# Mutating a nanobody against an AlpA family protein

The target is the AlpA family phage regulatory protein from Acetobacter.

Target sequence: MSTEPNEKFLTRKEVLETVKVGTSTLYRWMEQNRFPRPLKFTAGCVRWKESAVKNWLSAQEEMRAVA

Starting nanobody, numbered sequentially along the chain: QVQLVESGGGLVQAGGSLRLSCAVSGRGAIFYARGWFRQAPGKEREFVAGINLEGGTTYVADSAKGRFTISRDNAKNSVYLQMDSLKPEDTALYYCAANLFAYDDELGSAKYYNYWGQGTQVTVSS

Predicted starting complex, target first:
Amino acid sequence: MSTEPNEKFLTRKEVLETVKVGTSTLYRWMEQNRFPRPLKFTAGCVRWKESAVKNWLSAQEEMRAVA
Amino acid sequence: QVQLVESGGGLVQAGGSLRLSCAVSGRGAIFYARGWFRQAPGKEREFVAGINLEGGTTYVADSAKGRFTISRDNAKNSVYLQMDSLKPEDTALYYCAANLFAYDDELGSAKYYNYWGQGTQVTVSS
């Protein structure tokens, strides 16, 4: 069983489901330096650190909560 | 609402020192990229120093190398620019900048930073 609370990595599909946008929007955000870029694993795999995506979400929710 | 607040600017004699501070307001999000930029009248804004808070990597522009040091205090969500051996050409409006994620090889590019303070004036007299 796994007991190690290590960094989790998300696939592109998981990221898109989390932030609820399409691929072109995600790509545009990364190009504009508004969204964290993925890490490249050996064999051409790309993954996003879950902590970076959650940090980004926290920033978006904080801006919405200021009313 | 995220705000960057600079402090510590002022008037100083050549050869003197100042310490600039930049605090990031807000809750829940961590701004891992922090940088200092400056702009003198009639000149383009230029990079001074940057830090990646995740790994602690720092980068200092050649014009400031050996004289300026960037550091952090995570408890206060703050970064500092220690400026020593100040020269009249260091006179400028100094801006704090930040972004939610940091890449070490991009700390020196203004386009990387999406959050900017209003600036603090540093004036170095001869």
């Amino acid at each position: 069983m796994s007991t190690e609370p290590n960094e989790k990595f998300l696939t592109r599909k998981e990221v898109l489901e989390t932030v609820k946008v399409g691929t072109s929007t995600l790509y545009r955000w990364m190009e504009q330096n508004r969204f964290p870029r993925p890490l490249k694993f050996t064999a051409g795999c790309v993954r996003w650190k879950e902590s970076a995506v959650k940090n980004w979400l926290s920033a978006q929710e904080e801006m919405r909560a200021v009313a | 609402q995220v705000q960057l607040v600079e402090s510590g600017g002022g008037l100083v004699q050549a050869g003197g020192s100042l310490r600039l501070s930049c605090a990031v307001s807000g809750r829940g999000a961590i701004f891992y990229a922090r940088g200092w930029f400056r702009q003198a009248p009639g000149k383009e804004r230029e990079f001074v120093a940057g830090i990646n808070l995740e790994g602690g990597t720092t980068y200092v522009a050649d014009s400031a190398k050996g004289r300026f040091t960037i550091s952090r205090d995570n408890a206060k969500n703050s970064v500092y620019l220690q400026m020593d051996s100040l020269k009249p050409e260091d006179t400028a409006l100094y801006y704090c900048a930040a972004n939610l994620f940091a890449y070490d090889d991009e700390l020196g590019s203004a386009k990387y930073y999406n959050y900017w303070g209003q600036g603090t004036q540093v004036t170095v007299s001869s």

The structures and outcomes described here come from a computational model and have not been checked by experiment.

Step 1. Tyr32→Phe + Glu54→Asp + Leu100→Phe is disfavored by the calculation relative to the starting design. In CDR2, Asp54 keeps the negative charge but loses the salt bridge to target Lys49, probably because it is too short. In CDR3, Leu100 rests against target Trp56 and Ala59, whereas Phe100 keeps only Trp56. Phe32 in CDR1 finds target Met63, but the whole nanobody shifts and that loop trades old contacts for new ones. The starting design remains the incumbent.

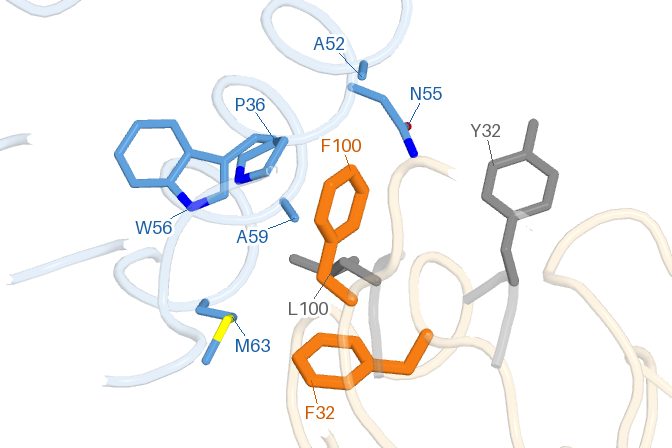
Leu100→Phe and Tyr32→Phe, with old side chains in gray and new ones in orange, beside target Asn55, Trp56, Ala59 and Met63 in blue. Throughout, dashed lines are the polar contacts of just the one model drawn; the text follows the consensus of the predictions, so the two can differ.

Step 2. Gly28→Thr + Asn114→Glu is predicted to weaken binding. In the incumbent, Gly28 of CDR1 only grazes target Asn55, Ser58 and Glu62, while Asn114 of CDR3 hydrogen-bonds to the backbone of target Asn33. The model cannot place the variant reliably, so there are no new contacts to show which mutation is responsible.

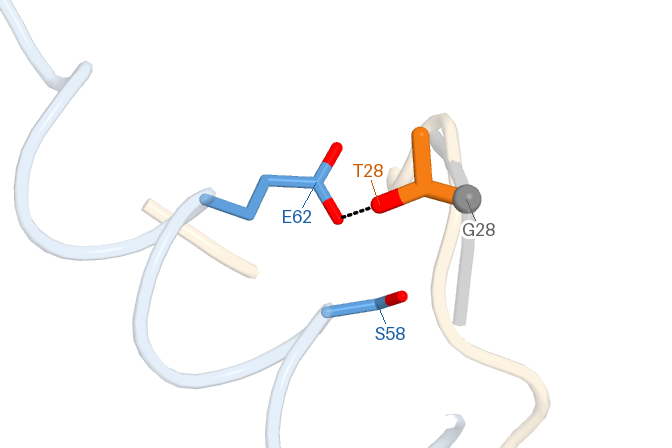
Gly28→Thr beside target Ser58 and Glu62.

Step 3. Asn99→Ser + Tyr112→Phe is computed to be strongly unfavorable. Both original CDR3 residues engage target Asn33, Asn99 by a hydrogen bond to its backbone and Tyr112 by packing. The variant has no dependable pose. Since phenylalanine preserves the ring, my suspicion falls on serine, which may not reach the backbone as asparagine does.

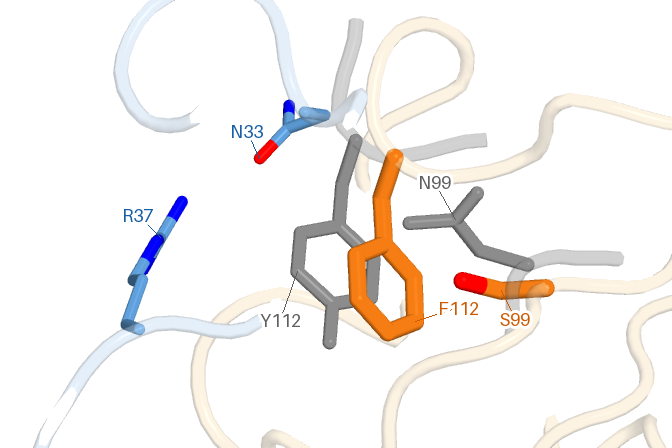
Asn99→Ser and Tyr112→Phe with target Asn33 and Arg37.

Step 4. Phe101→Tyr + Tyr115→Met is heavily disfavored by the calculation. Phe101 in CDR3 lies against a target loop formed by Asn33, Arg34, Phe35 and Pro36, while Tyr115 hardly reaches target Met63. An added hydroxyl could be difficult to accommodate against that loop, although the variant's placement is too uncertain to confirm this.

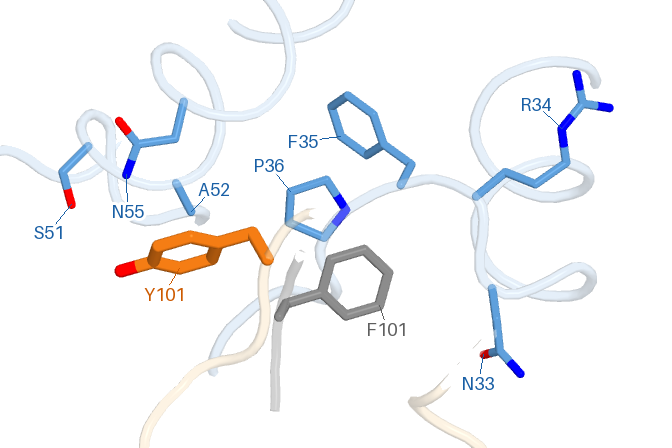
Phe101→Tyr at the target loop from Asn33 to Pro36.

Step 5. With Glu54→Met + Phe101→Leu + Tyr112→Leu, binding is predicted to weaken greatly. Methionine cannot form the salt bridge to target Lys49, and the leucines remove aromatic rings that rest on the target loop around Asn33. No convincing pose emerges. Hydrophobic character alone may be insufficient here, but the three effects cannot be separated.

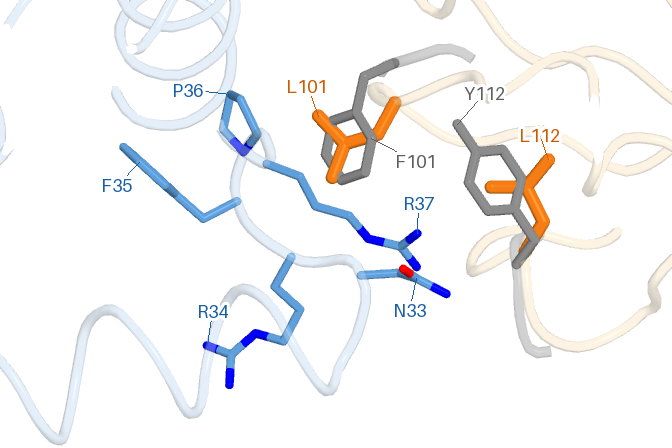
Phe101→Leu and Tyr112→Leu with target Asn33 through Arg37.

Step 6. Arg27→Lys + Ala29→Ser + Tyr112→Phe is favored by the calculation and becomes the incumbent. Each new residue does what its predecessor did: Lys27 makes a backbone hydrogen bond to target Glu62, Ser29 sits against target Ser58 and Ala59, and Phe112 covers target Asn33. Binder Glu106 also gains packing against its salt-bridge partner, target Arg37, but otherwise the contacts do little to explain the gain. That Phe112 is tolerated points again to Ser99 as the problem in step 3.

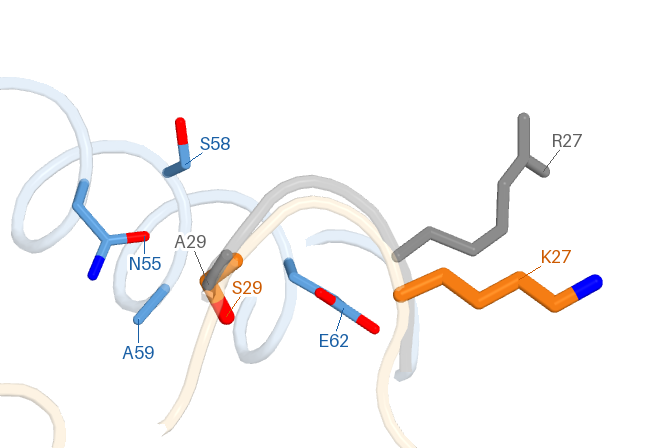
Arg27→Lys and Ala29→Ser beside target Asn55, Ser58, Ala59 and Glu62.

Step 7. Gly28→Glu + Tyr103→Phe is computed to be highly unfavorable. In the new incumbent, the Gly28 backbone hydrogen-bonds to target Glu62, and Tyr103 in CDR3 both leans on target Arg37 and bonds to its backbone. Glutamate would bring a negative charge near target Glu62, and phenylalanine lacks tyrosine's hydrogen-bonding hydroxyl. Without a trustworthy pose, neither can be singled out.

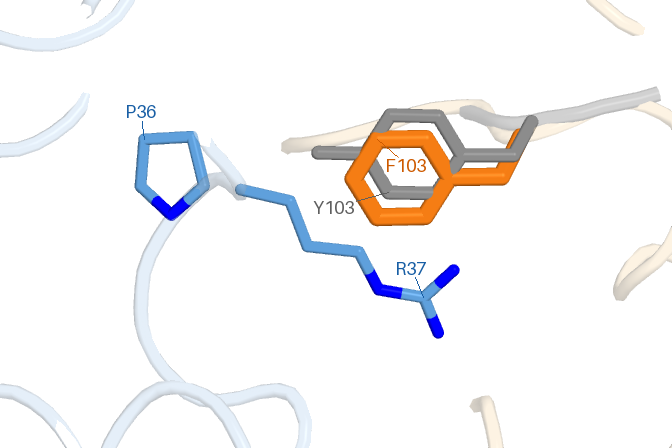
Tyr103→Phe, overlaid on the incumbent's pose, with target Pro36 and Arg37.

Step 8. Ser29→Trp + Tyr32→Leu + Tyr115→Ala is predicted to weaken binding sharply. In the incumbent, Ser29 meets the target helix at Ser58 and Ala59, Tyr32 brushes target Asn55, and Tyr115 now packs against target Met63. Alanine would give up most of that last contact, and tryptophan may fit the helix poorly. These are inferences, as the variant finds no well-defined position.

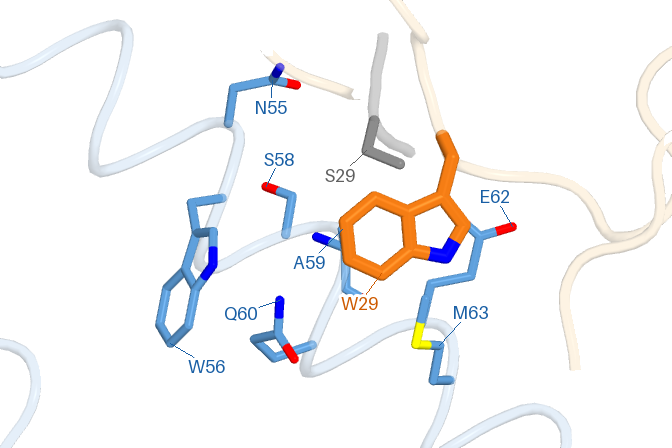
Ser29→Trp, superimposed on the incumbent's pose, along the target helix from Asn55 to Met63.

Step 9. For Phe101→Trp + Tyr115→Val, the computed result is very unfavorable. The mutations enlarge the ring that lies on target Asn33 through Pro36 and shrink the side chain on target Met63, leaving the pose unresolved. The loop may suit phenylalanine's shape in particular, though the loss of Tyr115, shared with steps 4 and 8, could also be the cause.

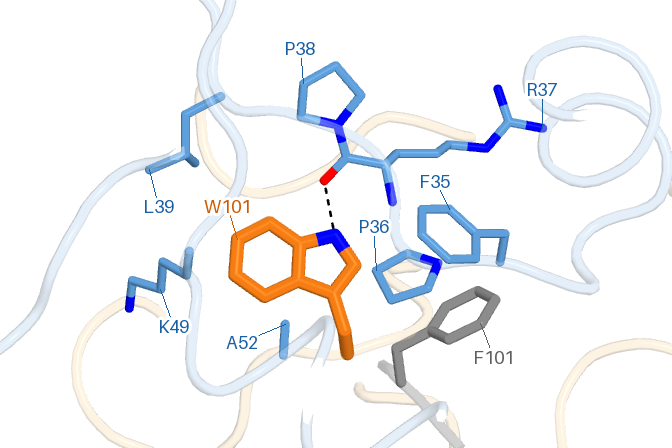
Phe101→Trp among target Phe35, Pro36, Arg37, Lys49 and Ala52.

Step 10. Lys27→His + Glu54→Ser + Lys111→Asn is strongly disfavored by the calculation. The incumbent's Glu54 pairs with target Lys49, touches target Met1 and Ser2, and hydrogen-bonds to the latter's backbone; Ser54 holds no lasting contact. His27 also loses the backbone bond to target Glu62. Asn111 gains a backbone bond to target Asn33, apparently too little to offset those losses.

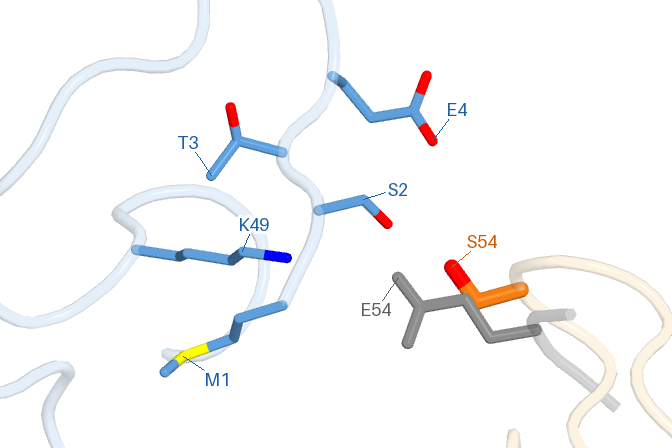
Glu54→Ser with target Lys49 and Met1 through Glu4.

Step 11. Gly28→Thr + Asn114→Leu is predicted to strengthen binding, and both mutations are carried forward. Thr28 keeps the backbone bond to target Glu62 and adds one from its hydroxyl, and binder Ser29 gains a bond to the same glutamate. Leu114 exchanges the hydrogen bond to target Asn33 for packing against target Arg34, whose long side chain offers a nonpolar surface. Step 2 also contained Thr28, which suggests that Glu114 was the liability there, although the incumbent has changed in between.

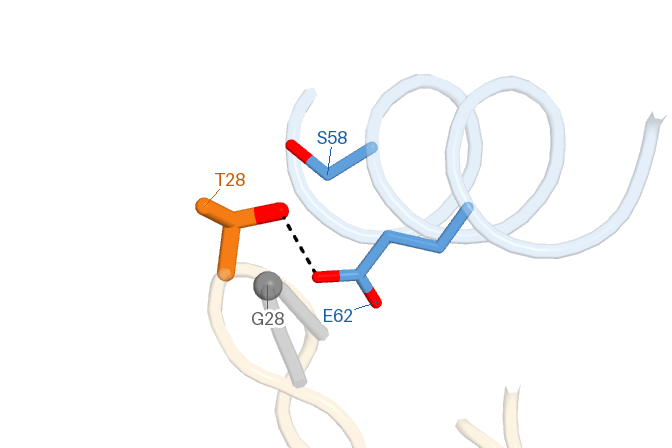
Gly28→Thr next to target Ser58 and Glu62.

Step 12. Phe101→Val + Tyr103→Val is computed to be markedly unfavorable. Together, the two rings cover the target loop from Asn33 to Arg37. Short, branched valines probably cannot span that surface, and the model no longer settles on a binding mode.

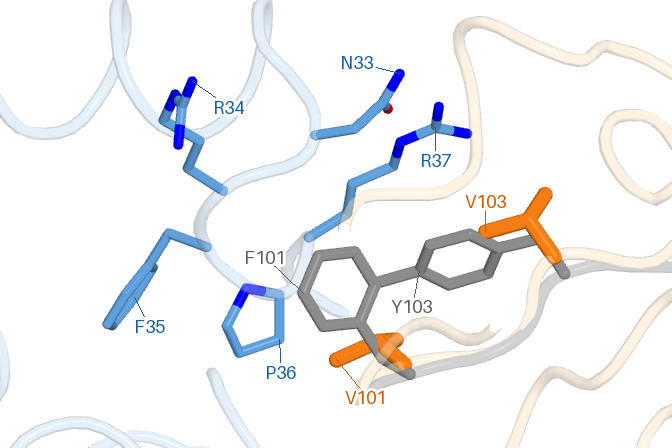
Phe101→Val and Tyr103→Val, overlaid on the incumbent's pose, with target Asn33 through Arg37.

Step 13. Tyr103→Asp + Leu114→Arg brings a large predicted weakening of binding. Despite its complementary charge, Asp103 does not hold target Arg37 as tyrosine did. Binder Glu106 loses its salt bridge and packing there too, and Phe101 loses contact with target Arg34. Arg114 does pack against target Asn33 and Arg34, but it places a positive charge beside the latter, which is likely to be repulsive.

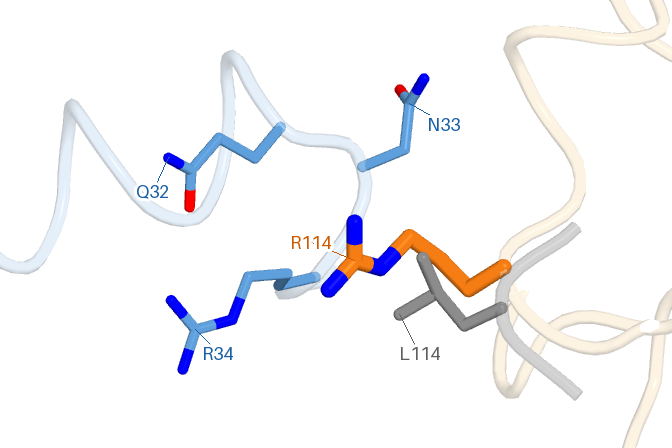
Leu114→Arg beside target Gln32, Asn33 and Arg34.

Step 14. Lys27→Arg + Ser29→Ala is computed to be roughly neutral, so the incumbent stays. These reversions preserve the backbone bond from position 27 to target Glu62 and the packing of position 29 against target Ser58 and Ala59. Ser29's hydrogen bonds to target Glu62 disappear at no evident cost, suggesting that they contribute little.

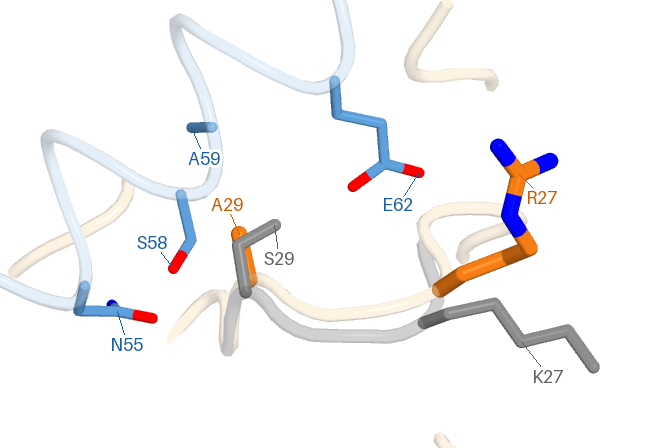
Lys27→Arg and Ser29→Ala with target Asn55, Ser58, Ala59 and Glu62.

Step 15. Ser29→Tyr + Tyr103→His is computed to be favorable and gives a new incumbent. Tyr29 gives up serine's hydrogen bonds but extends the packing from target Ser58 and Ala59 to Glu62 and Met63, and binder Tyr32 settles against target Asn55. His103, in contrast, only skims target Arg37, and Glu106 loses its packing there while keeping the salt bridge. Broader coverage of the helix plausibly outweighs these losses, but neither mutation is tested alone.

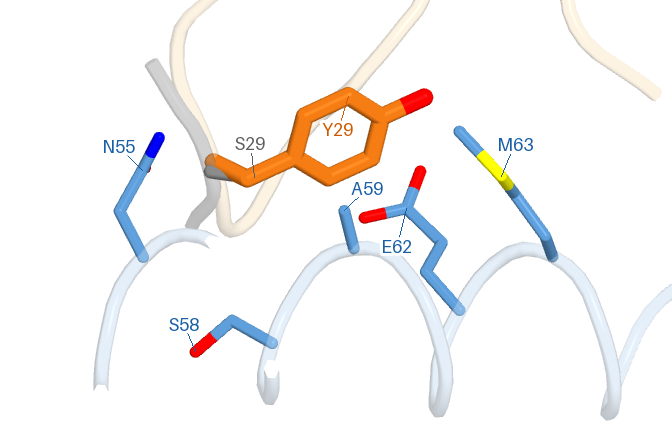
Ser29→Tyr along target Asn55, Ser58, Ala59, Glu62 and Met63.

Step 16. Asn99→Ile + Leu100→Phe + Phe101→Leu is disfavored by a wide margin in the calculation. Isoleucine cannot make Asn99's side-chain bond to target Asn33, phenylalanine adds bulk where Leu100 meets target Asn55 and Ala59, and Leu101 removes the ring from the target loop. The variant cannot be positioned with confidence, and any of the three may contribute.

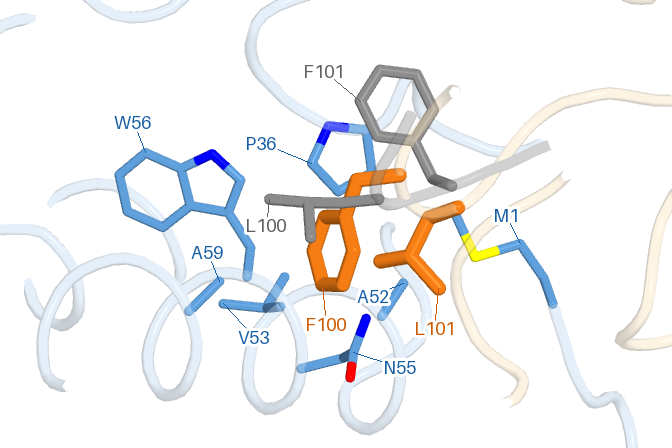
Leu100→Phe and Phe101→Leu, superimposed on the incumbent's pose, near target Pro36, Asn55, Trp56 and Ala59.

The best design overall is the one from step 15, which is predicted to bind much more strongly than the starting nanobody. Relative to the start, it carries Arg27→Lys + Gly28→Thr + Ala29→Tyr + Tyr103→His + Tyr112→Phe + Asn114→Leu.

Final sequence: QVQLVESGGGLVQAGGSLRLSCAVSGKTYIFYARGWFRQAPGKEREFVAGINLEGGTTYVADSAKGRFTISRDNAKNSVYLQMDSLKPEDTALYYCAANLFAHDDELGSAKFYLYWGQGTQVTVSS

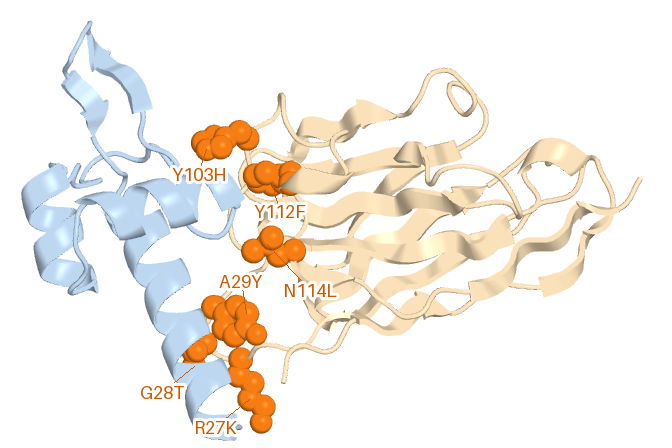
The final complex, with the target in pale blue, the binder in pale orange and the side chains that differ from the start as orange spheres.

The predictions favor a binder that holds the target's Asn33–Arg37 loop with CDR3 and its Asn55–Met63 helical stretch mainly with CDR1. On the loop, they favor phenylalanine at binder position 101, a hydrogen-bonding asparagine at 99, an aromatic ring at 112 and a nonpolar leucine at 114. On the helix, they favor threonine at 28 to bond with target Glu62 and tyrosine at 29 for broad packing, supported by Leu100 and Tyr115 from CDR3. Lysine or arginine serves at 27. Binder Glu54 and Glu106 supply the negative charges that pair with target Lys49 and Arg37.

The predictions argue against replacing binder Phe101, Asn99, Leu100, Glu54 or Tyr115, since every variant that does so is disfavored. They also discourage either charge at 114 and an acidic side chain at 28 or 103, although histidine is tolerated at 103. Because the mutations always come in combination, each of these single-position preferences remains an inference.